Nanobody design against a Sphingomonas PqqD family protein

The target was a PqqD family protein from an unclassified Sphingomonas, possibly a single domain of it: MDIAPDAIIVRTSEALATEVDGEVVLIRIEDGVYFGLDQIGTEIWRRLAAPKQVSVLFEELREHFEGDSGRIEQETLAFLAELAENRLVLPA

The starting nanobody (VHH), numbered sequentially along its chain, was: QVQLQESGGGLVQAGGSLRLSCAVSGSLSSFYNVGWYRQAPGKQREFVASIYDGGSTKYRDSVKGRFTISRDNAKNTVYLQMNSLKPEDTAVYYCNAIEKVAGIYTVDAHYWGQGTQVTVSS

Co-folded model of the target and the binder:
């Protein structure tokens, strides 16, 4: 799935979120499957607490993380695509 | 398919040392964590140590200071150095891993090796 930089991403209302040892755990309501997010995924998830344009998310992450901006964007898009594949986020 | 291959078990006298190895199929970066559990006869399988993709480690309290978990990313292998071994460390030791995709993993989706026997004689 290709996610455009101007897309707006929102969390699903069909999952519950909690934190264990500083990392997010999501419970998909429809089947009770538990998903864990690593440290970087946890940070991205926290920034999706309200609808977020992907380009704005990139800017926030570039300010937060050290590293190559192209790699940050590529990894963020892969994470968002995987969340969408699991029906944990939606386009707005 | 994820495969985990343990080696390095054996018989050792109390106070001795062993190093266990777990070779994983593919890249270590594909795993949220890789680690070790153990099971003694008649007991439940218990956590021993784990190393996470970022390099952080966790240990069971009873092995802290005696066991060290480490990895070699070039060889896709995780090691458990076990020093000052005690008879109560006798168990089958299992390599364990949780796979991740793009920073997301399914909780409790453990992969297990076949196990390697560690026997510590008094």
């Amino acid at each position: 799935m290709d996610i455009a930089p101007d897309a707006i991403i929102v969390r699903t209302s069909e999952a519950l979120a909690t934190e264990v040892d500083g990392e997010v755990v999501l419970i998909r309501i429809e089947d009770g499957v538990y998903f864990g997010l690593d440290q970087i995924g946890t940070e991205i998830w926290r920034r999706l607490a309200a609808p977020k344009q992907v380009s704005v998310l990139f800017e926030e992450l570039r300010e937060h993380f050290e590293g190559d901006s192209g790699r940050i964007e590529q990894e963020t898009l892969a994470f968002l695509a995987e969340l969408a594949e699991n029906r944990l986020v939606l386009p707005a | 398919q994820v495969q985990l291959q343990e080696s390095g078990g054996g018989l050792v006298q109390a106070g001795g040392s062993l190093r266990l190895s777990c070779a994983v199929s593919g890249s270590l970066s594909s795993f949220y964590n890789v680690g070790w559990y153990r099971q003694a006869p008649g007991k439940q399988r218990e956590f021993v140590a784990s190393i996470y993709d970022g390099g952080s480690t966790k240990y069971r309290d009873s092995v802290k200071g005696r066991f060290t978990i480490s990895r070699d990313n070039a060889k896709n292998t995780v090691y458990l150095q076990m020093n000052s071994l005690k008879p109560e460390d006798t168990a089958v030791y299992y390599c364990n891993a949780i796979e991740k995709v793009a920073g997301i993993y399914t909780v409790d989706a453990h992969y297990w090796g076949q196990g390697t026997q560690v026997t510590v004689s008094s």

Every structure and binding outcome described here was computed rather than measured.

Variant 1. A102→W was predicted to impair binding severely relative to the starting design, the first template. The alanine, in CDR3, had rested against the target's helical A78 and E82. With tryptophan the nanobody could not be placed reliably, which suggested too little room beside the helix for an indole ring.

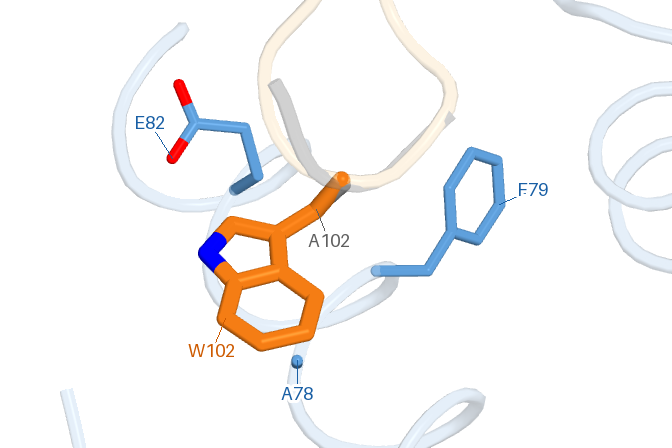
A102→W beside target A78, F79 and E82, with the old side chain in gray, the new one in orange and target residues in blue. Only one of the repeated predictions is pictured each time, with dashes for its possible hydrogen bonds; a bond that most other predictions lack is treated as absent in the text.

Variant 2. K58→F was predicted to impair binding greatly. The CDR2 lysine had formed a salt bridge with D21, in a target loop. Phenylalanine offers a carboxylate no complementary charge, and losing that pairing may explain why the model found no dependable binding mode.

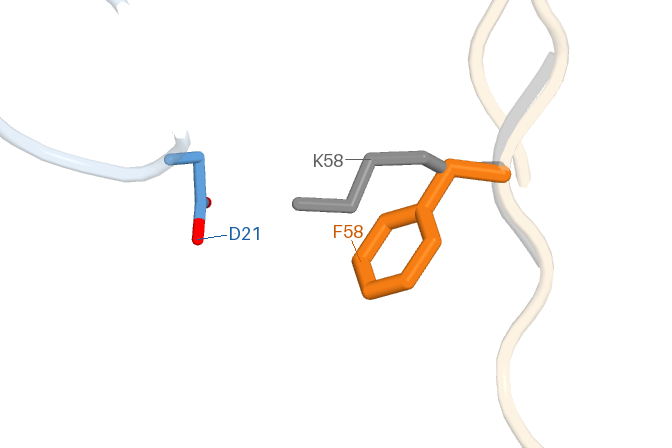
K58→F near target D21, overlaid on the template's pose.

Variant 3. For V101→I + A102→R, the prediction was much weaker binding. Both original CDR3 residues had touched the target's E82, and the alanine also met A78. Arginine could in principle pair with that glutamate, yet no credible complex emerged. Crowding at binder position 102 would fit variant 1, although the isoleucine may have contributed.

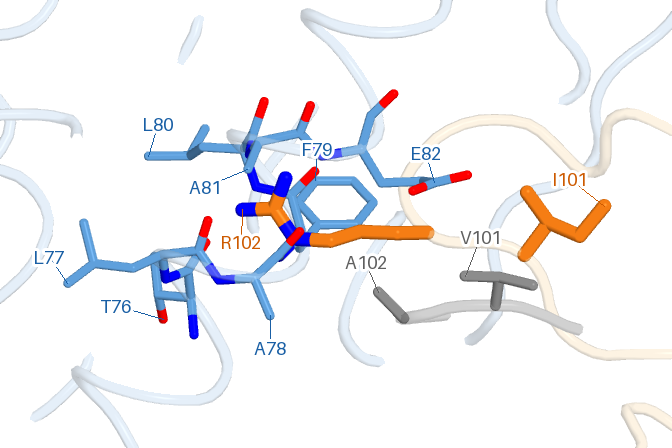
V101→I + A102→R near target A78, F79 and E82, overlaid on the template's pose.

Variant 4. Y32→H + K100→L was predicted to improve binding. The CDR1 tyrosine had hydrogen-bonded to the target's E23, and the CDR3 lysine had made a salt bridge with its D38. Neither replacement held a consistent contact, and the binder's Y105 also lost touch with target L37. These losses did not explain the gain, and neither change could be credited separately. This variant became the template.

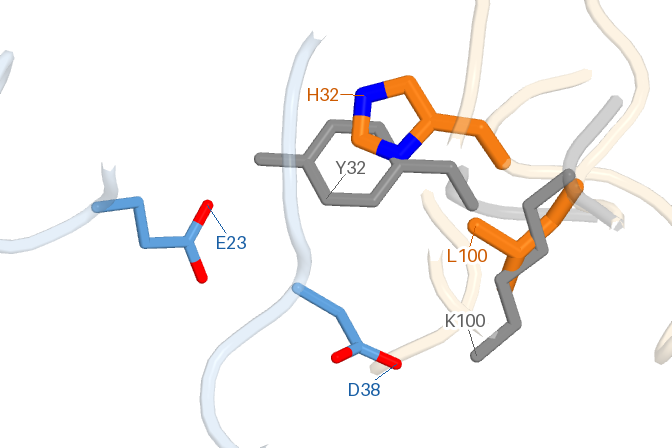
Y32→H + K100→L with target E23 and D38.

Variant 5. V101→Y + I104→F + Y105→H was predicted to impair binding sharply. In the template, CDR3's I104 sat among the target's F35, L37, F79, E82 and L83, a mostly hydrophobic patch where strand meets helix. Binder V101 touched target E82, while binder Y105 lay against target G36 and hydrogen-bonded to it through the backbone. The variant's placement was uncertain. A rigid ring may have fitted the patch poorly, but any of the changes could have been responsible.

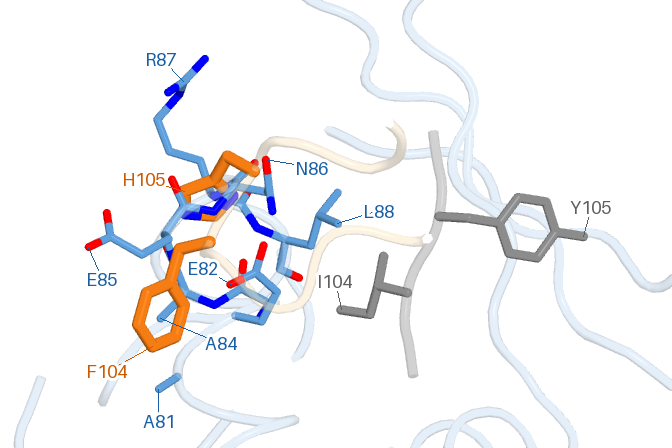
V101→Y + I104→F + Y105→H, shown at positions 104 and 105 near target E82, L83 and L88 and overlaid on the template's pose.

Variant 6. With V101→A + Y105→T + T106→S, predicted binding fell steeply. All three CDR3 side chains became smaller, trimming groups that had met the target's E82 and G36 or, for T106, just grazed its V33, Y34 and F35. No reliable complex was obtained, perhaps because too little surface remained to hold the loop against the target.

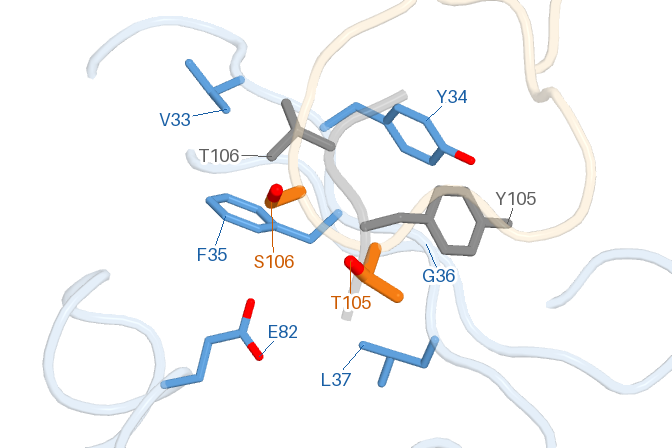
V101→A + Y105→T + T106→S, shown at positions 105 and 106 with the target's V33 to L37 and E82.

Variant 7. G103→H was predicted to improve binding. The CDR3 glycine had contributed only a backbone hydrogen bond to the target's D38. Histidine kept that bond, added hydrogen bonds to target D38 and E75, and nestled against D38, I40 and F79. An imidazole can donate hydrogen bonds to carboxylates while its flat face covers nonpolar groups, which plausibly suited this mixed site. The neighboring binder residue A102 lost its contact with target E82. The change was carried into the template.

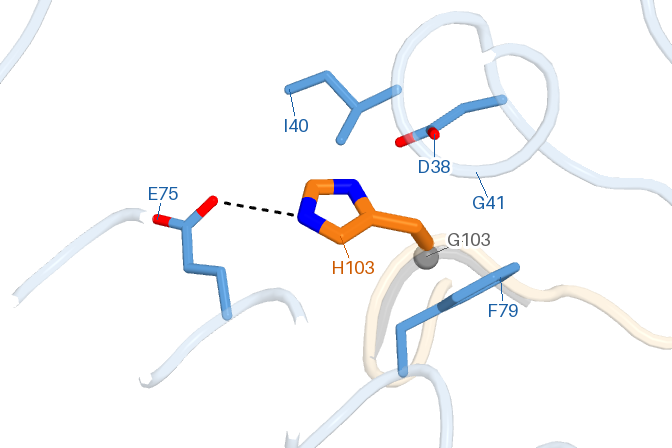
G103→H among target D38, I40, G41, E75 and F79.

Variant 8. I104→L + Y105→D was predicted to impair binding heavily, and the model could not settle on a complex. Leucine kept the hydrophobicity of isoleucine but moved its branch point, possibly spoiling the fit around the target's F35, F79 and L83. Aspartate removed the ring that had lain along target G36 and L37 and brought negative charge to an already acidic face. The two effects could not be separated.

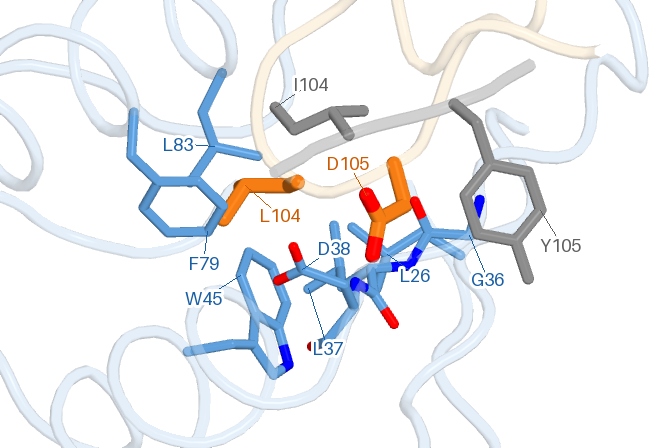
I104→L + Y105→D near target G36, L37, D38, F79 and L83, overlaid on the template's pose.

Variant 9. T106→L left predicted binding about the same. Threonine had only brushed the target strand from V33 to F35, whereas leucine made a firm nonpolar contact with F35. The binder's Y105 also gained a hydrogen bond to target E23. The added contacts brought no clear benefit, and the template kept threonine.

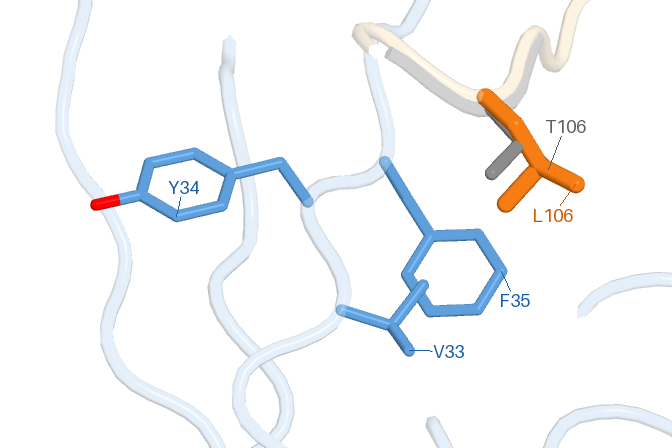
T106→L beside target V33, Y34 and F35.

Variant 10. A large impairment of binding was predicted for A102→Y + H103→W + Y105→Q. This put a bulky ring where alanine had met the target's A78, replaced the histidine bonded to its D38 and E75, and removed the aromatic side chain along its G36 and L37. Each was a plausible reason for the lack of a trustworthy binding mode, but none was isolated.

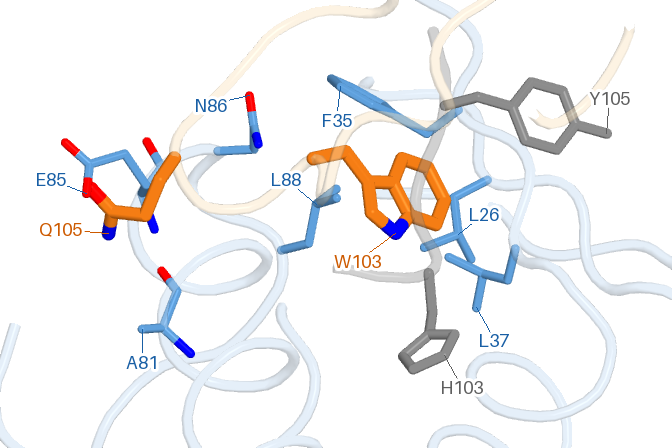
A102→Y + H103→W + Y105→Q, shown at positions 103 and 105 near target F35, L37, A81 and E85 and overlaid on the template's pose.

Variant 11. Y105→F was predicted to impair binding. Phenylalanine preserved both the backbone hydrogen bond to the target's G36 and the packing against G36 and L37, so the contacts did not account for the decline. The missing hydroxyl may have mattered through an occasional bond to target E23, like that seen in variant 9, although the template showed no steady one.

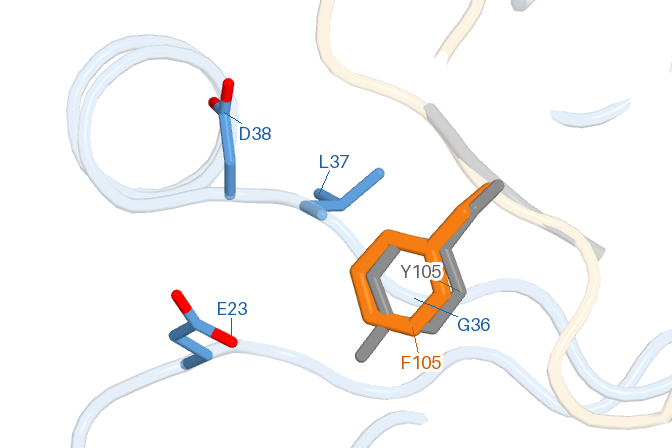
Y105→F with target E23, G36, L37 and D38.

Variant 12. D53→S made little difference to predicted binding. The CDR2 aspartate had sat close to the like charge of the target's D38. Serine removed that potential repulsion but formed no lasting contact of its own. The repulsion was apparently minor in this setting, and the template was retained.

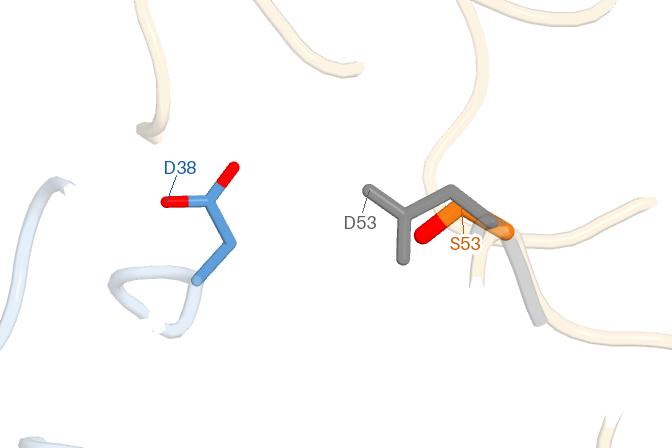
D53→S near target D38.

Variant 13. After V107→P, predicted binding was essentially unchanged. The CDR3 valine had leaned on the target's Y34 and shared a backbone hydrogen bond with it. Proline, which has no amide hydrogen, lost that bond but touched both Y34 and F35, while the binder's H32 and Y105 each gained a hydrogen bond to target E23. Gains and losses may have balanced, and valine stayed in the template.

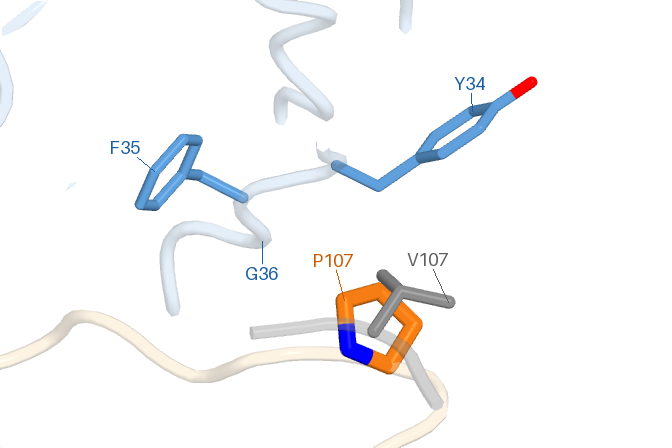
V107→P against target Y34, F35 and G36.

Variant 14. A102→L was predicted to impair binding. Leucine reached the target's E82 as well as A78, which alanine already touched, but the binder's H103 lost its hydrogen bond to target E75. The larger side chain may have nudged the loop away from its preferred seat on the helix, consistent with the poor showing of tryptophan, arginine and tyrosine at this position.

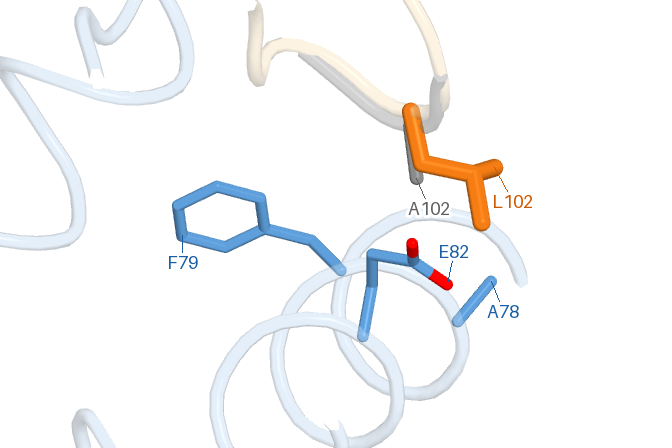
A102→L beside target A78, F79 and E82.

Variant 15. H32→Y + D53→S + T106→L was predicted to improve binding. Histidine had only skimmed the target's E23, whereas the restored tyrosine hydrogen-bonded to it and also lay against target D38. Serine removed the like charge near D38, and leucine met target F35, as the binder's V107 now did too. Because D53→S and T106→L had each been neutral alone, the gain probably came from the tyrosine or from the changes acting together. All three entered the template.

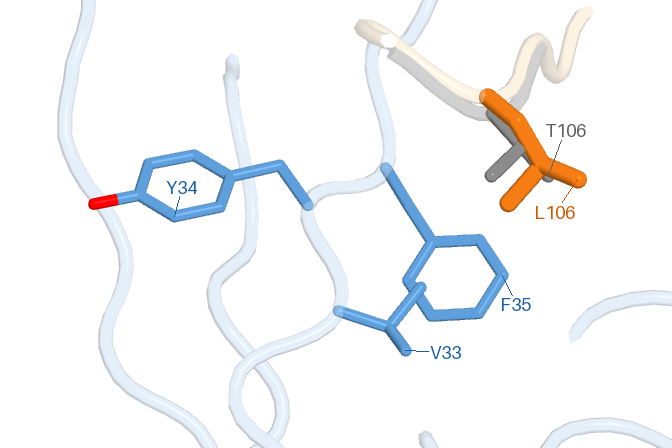
The T106→L change of this variant, with target V33, Y34 and F35.

Variant 16. Y32→F + I104→T + L106→F was predicted to impair binding drastically, leaving the complex poorly defined. The binder lost the hydroxyl that had bonded to the target's E23, received a smaller, polar residue in the hydrophobic patch around target F79 and L83, and presented a larger ring to target F35. Threonine in that patch was a likely liability, though it was not tested alone.

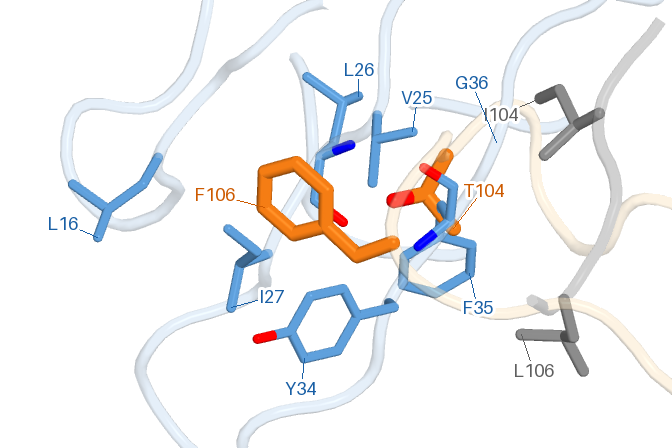
Y32→F + I104→T + L106→F, shown at positions 104 and 106 near target V25, Y34, F35 and G36 and overlaid on the template's pose.

Variant 17. Y105→V + L106→A was predicted to impair binding greatly. Valine kept the backbone hydrogen bond and contact with the target's G36 but no longer reached L37. Alanine made no persistent contact, and the binder's V107 also lost target F35. Backbone pairing thus seemed insufficient without side chains covering the strand, and the template stood.

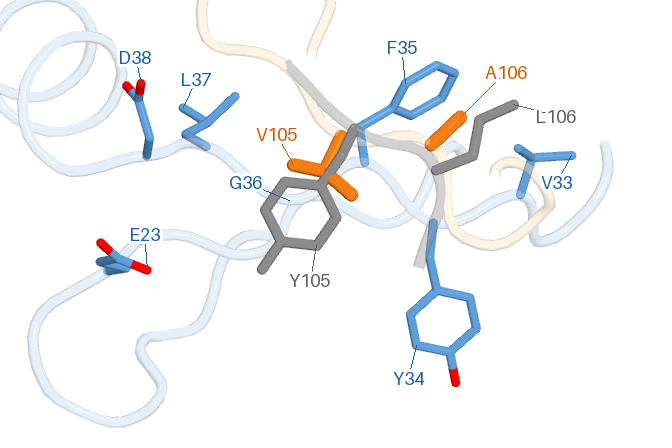
Y105→V + L106→A with target E23 and the stretch from V33 to D38.

The best design overall was variant 15, which differed from the start by D53→S + K100→L + G103→H + T106→L. It had a confidently modelled interface, in which the binder's L100 now rested against target D38, and was predicted to bind far better than the starting nanobody. Its sequence was: QVQLQESGGGLVQAGGSLRLSCAVSGSLSSFYNVGWYRQAPGKQREFVASIYSGGSTKYRDSVKGRFTISRDNAKNTVYLQMNSLKPEDTAVYYCNAIELVAHIYLVDAHYWGQGTQVTVSS

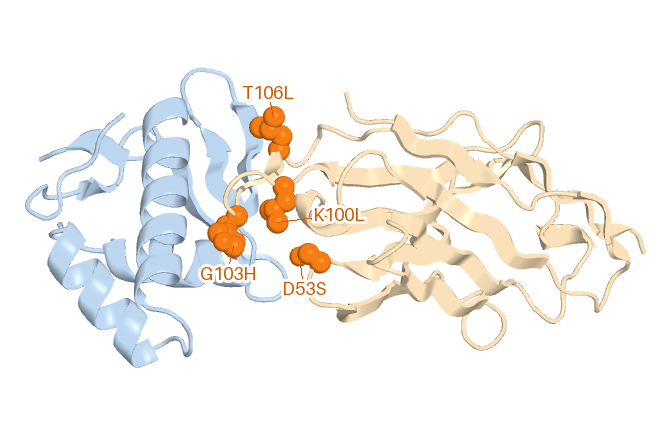
The whole final complex, with the target in pale blue, the binder in pale orange and the side chains that differ from the start as orange spheres.

Overall, the predictions favored a CDR3 that ran along the target's Y34 to D38, held by backbone hydrogen bonds from binder positions 103, 105 and 107. Histidine at 103 suited the mixed site formed by target D38, E75, I40 and F79. Isoleucine at 104 filled the hydrophobic patch between strand and helix, and tyrosine was preferred at 105, even over phenylalanine. Against the helix, the favored residues were valine at 101 and a small alanine at 102. Binder position 106 accepted threonine or leucine, and 107 accepted valine or proline. Outside CDR3, the predictions favored lysine at 58 opposite target D21 and, in the final combination, tyrosine at 32 opposite target E23 and serine at 53. The salt bridge from binder position 100 was dispensable.

The changes to avoid, on these predictions, were added bulk at binder position 102, loss of the lysine at 58 and replacement of the tyrosine at 105. Every variant that altered V101 or I104 also fared very poorly, although those residues were only changed in combination with others.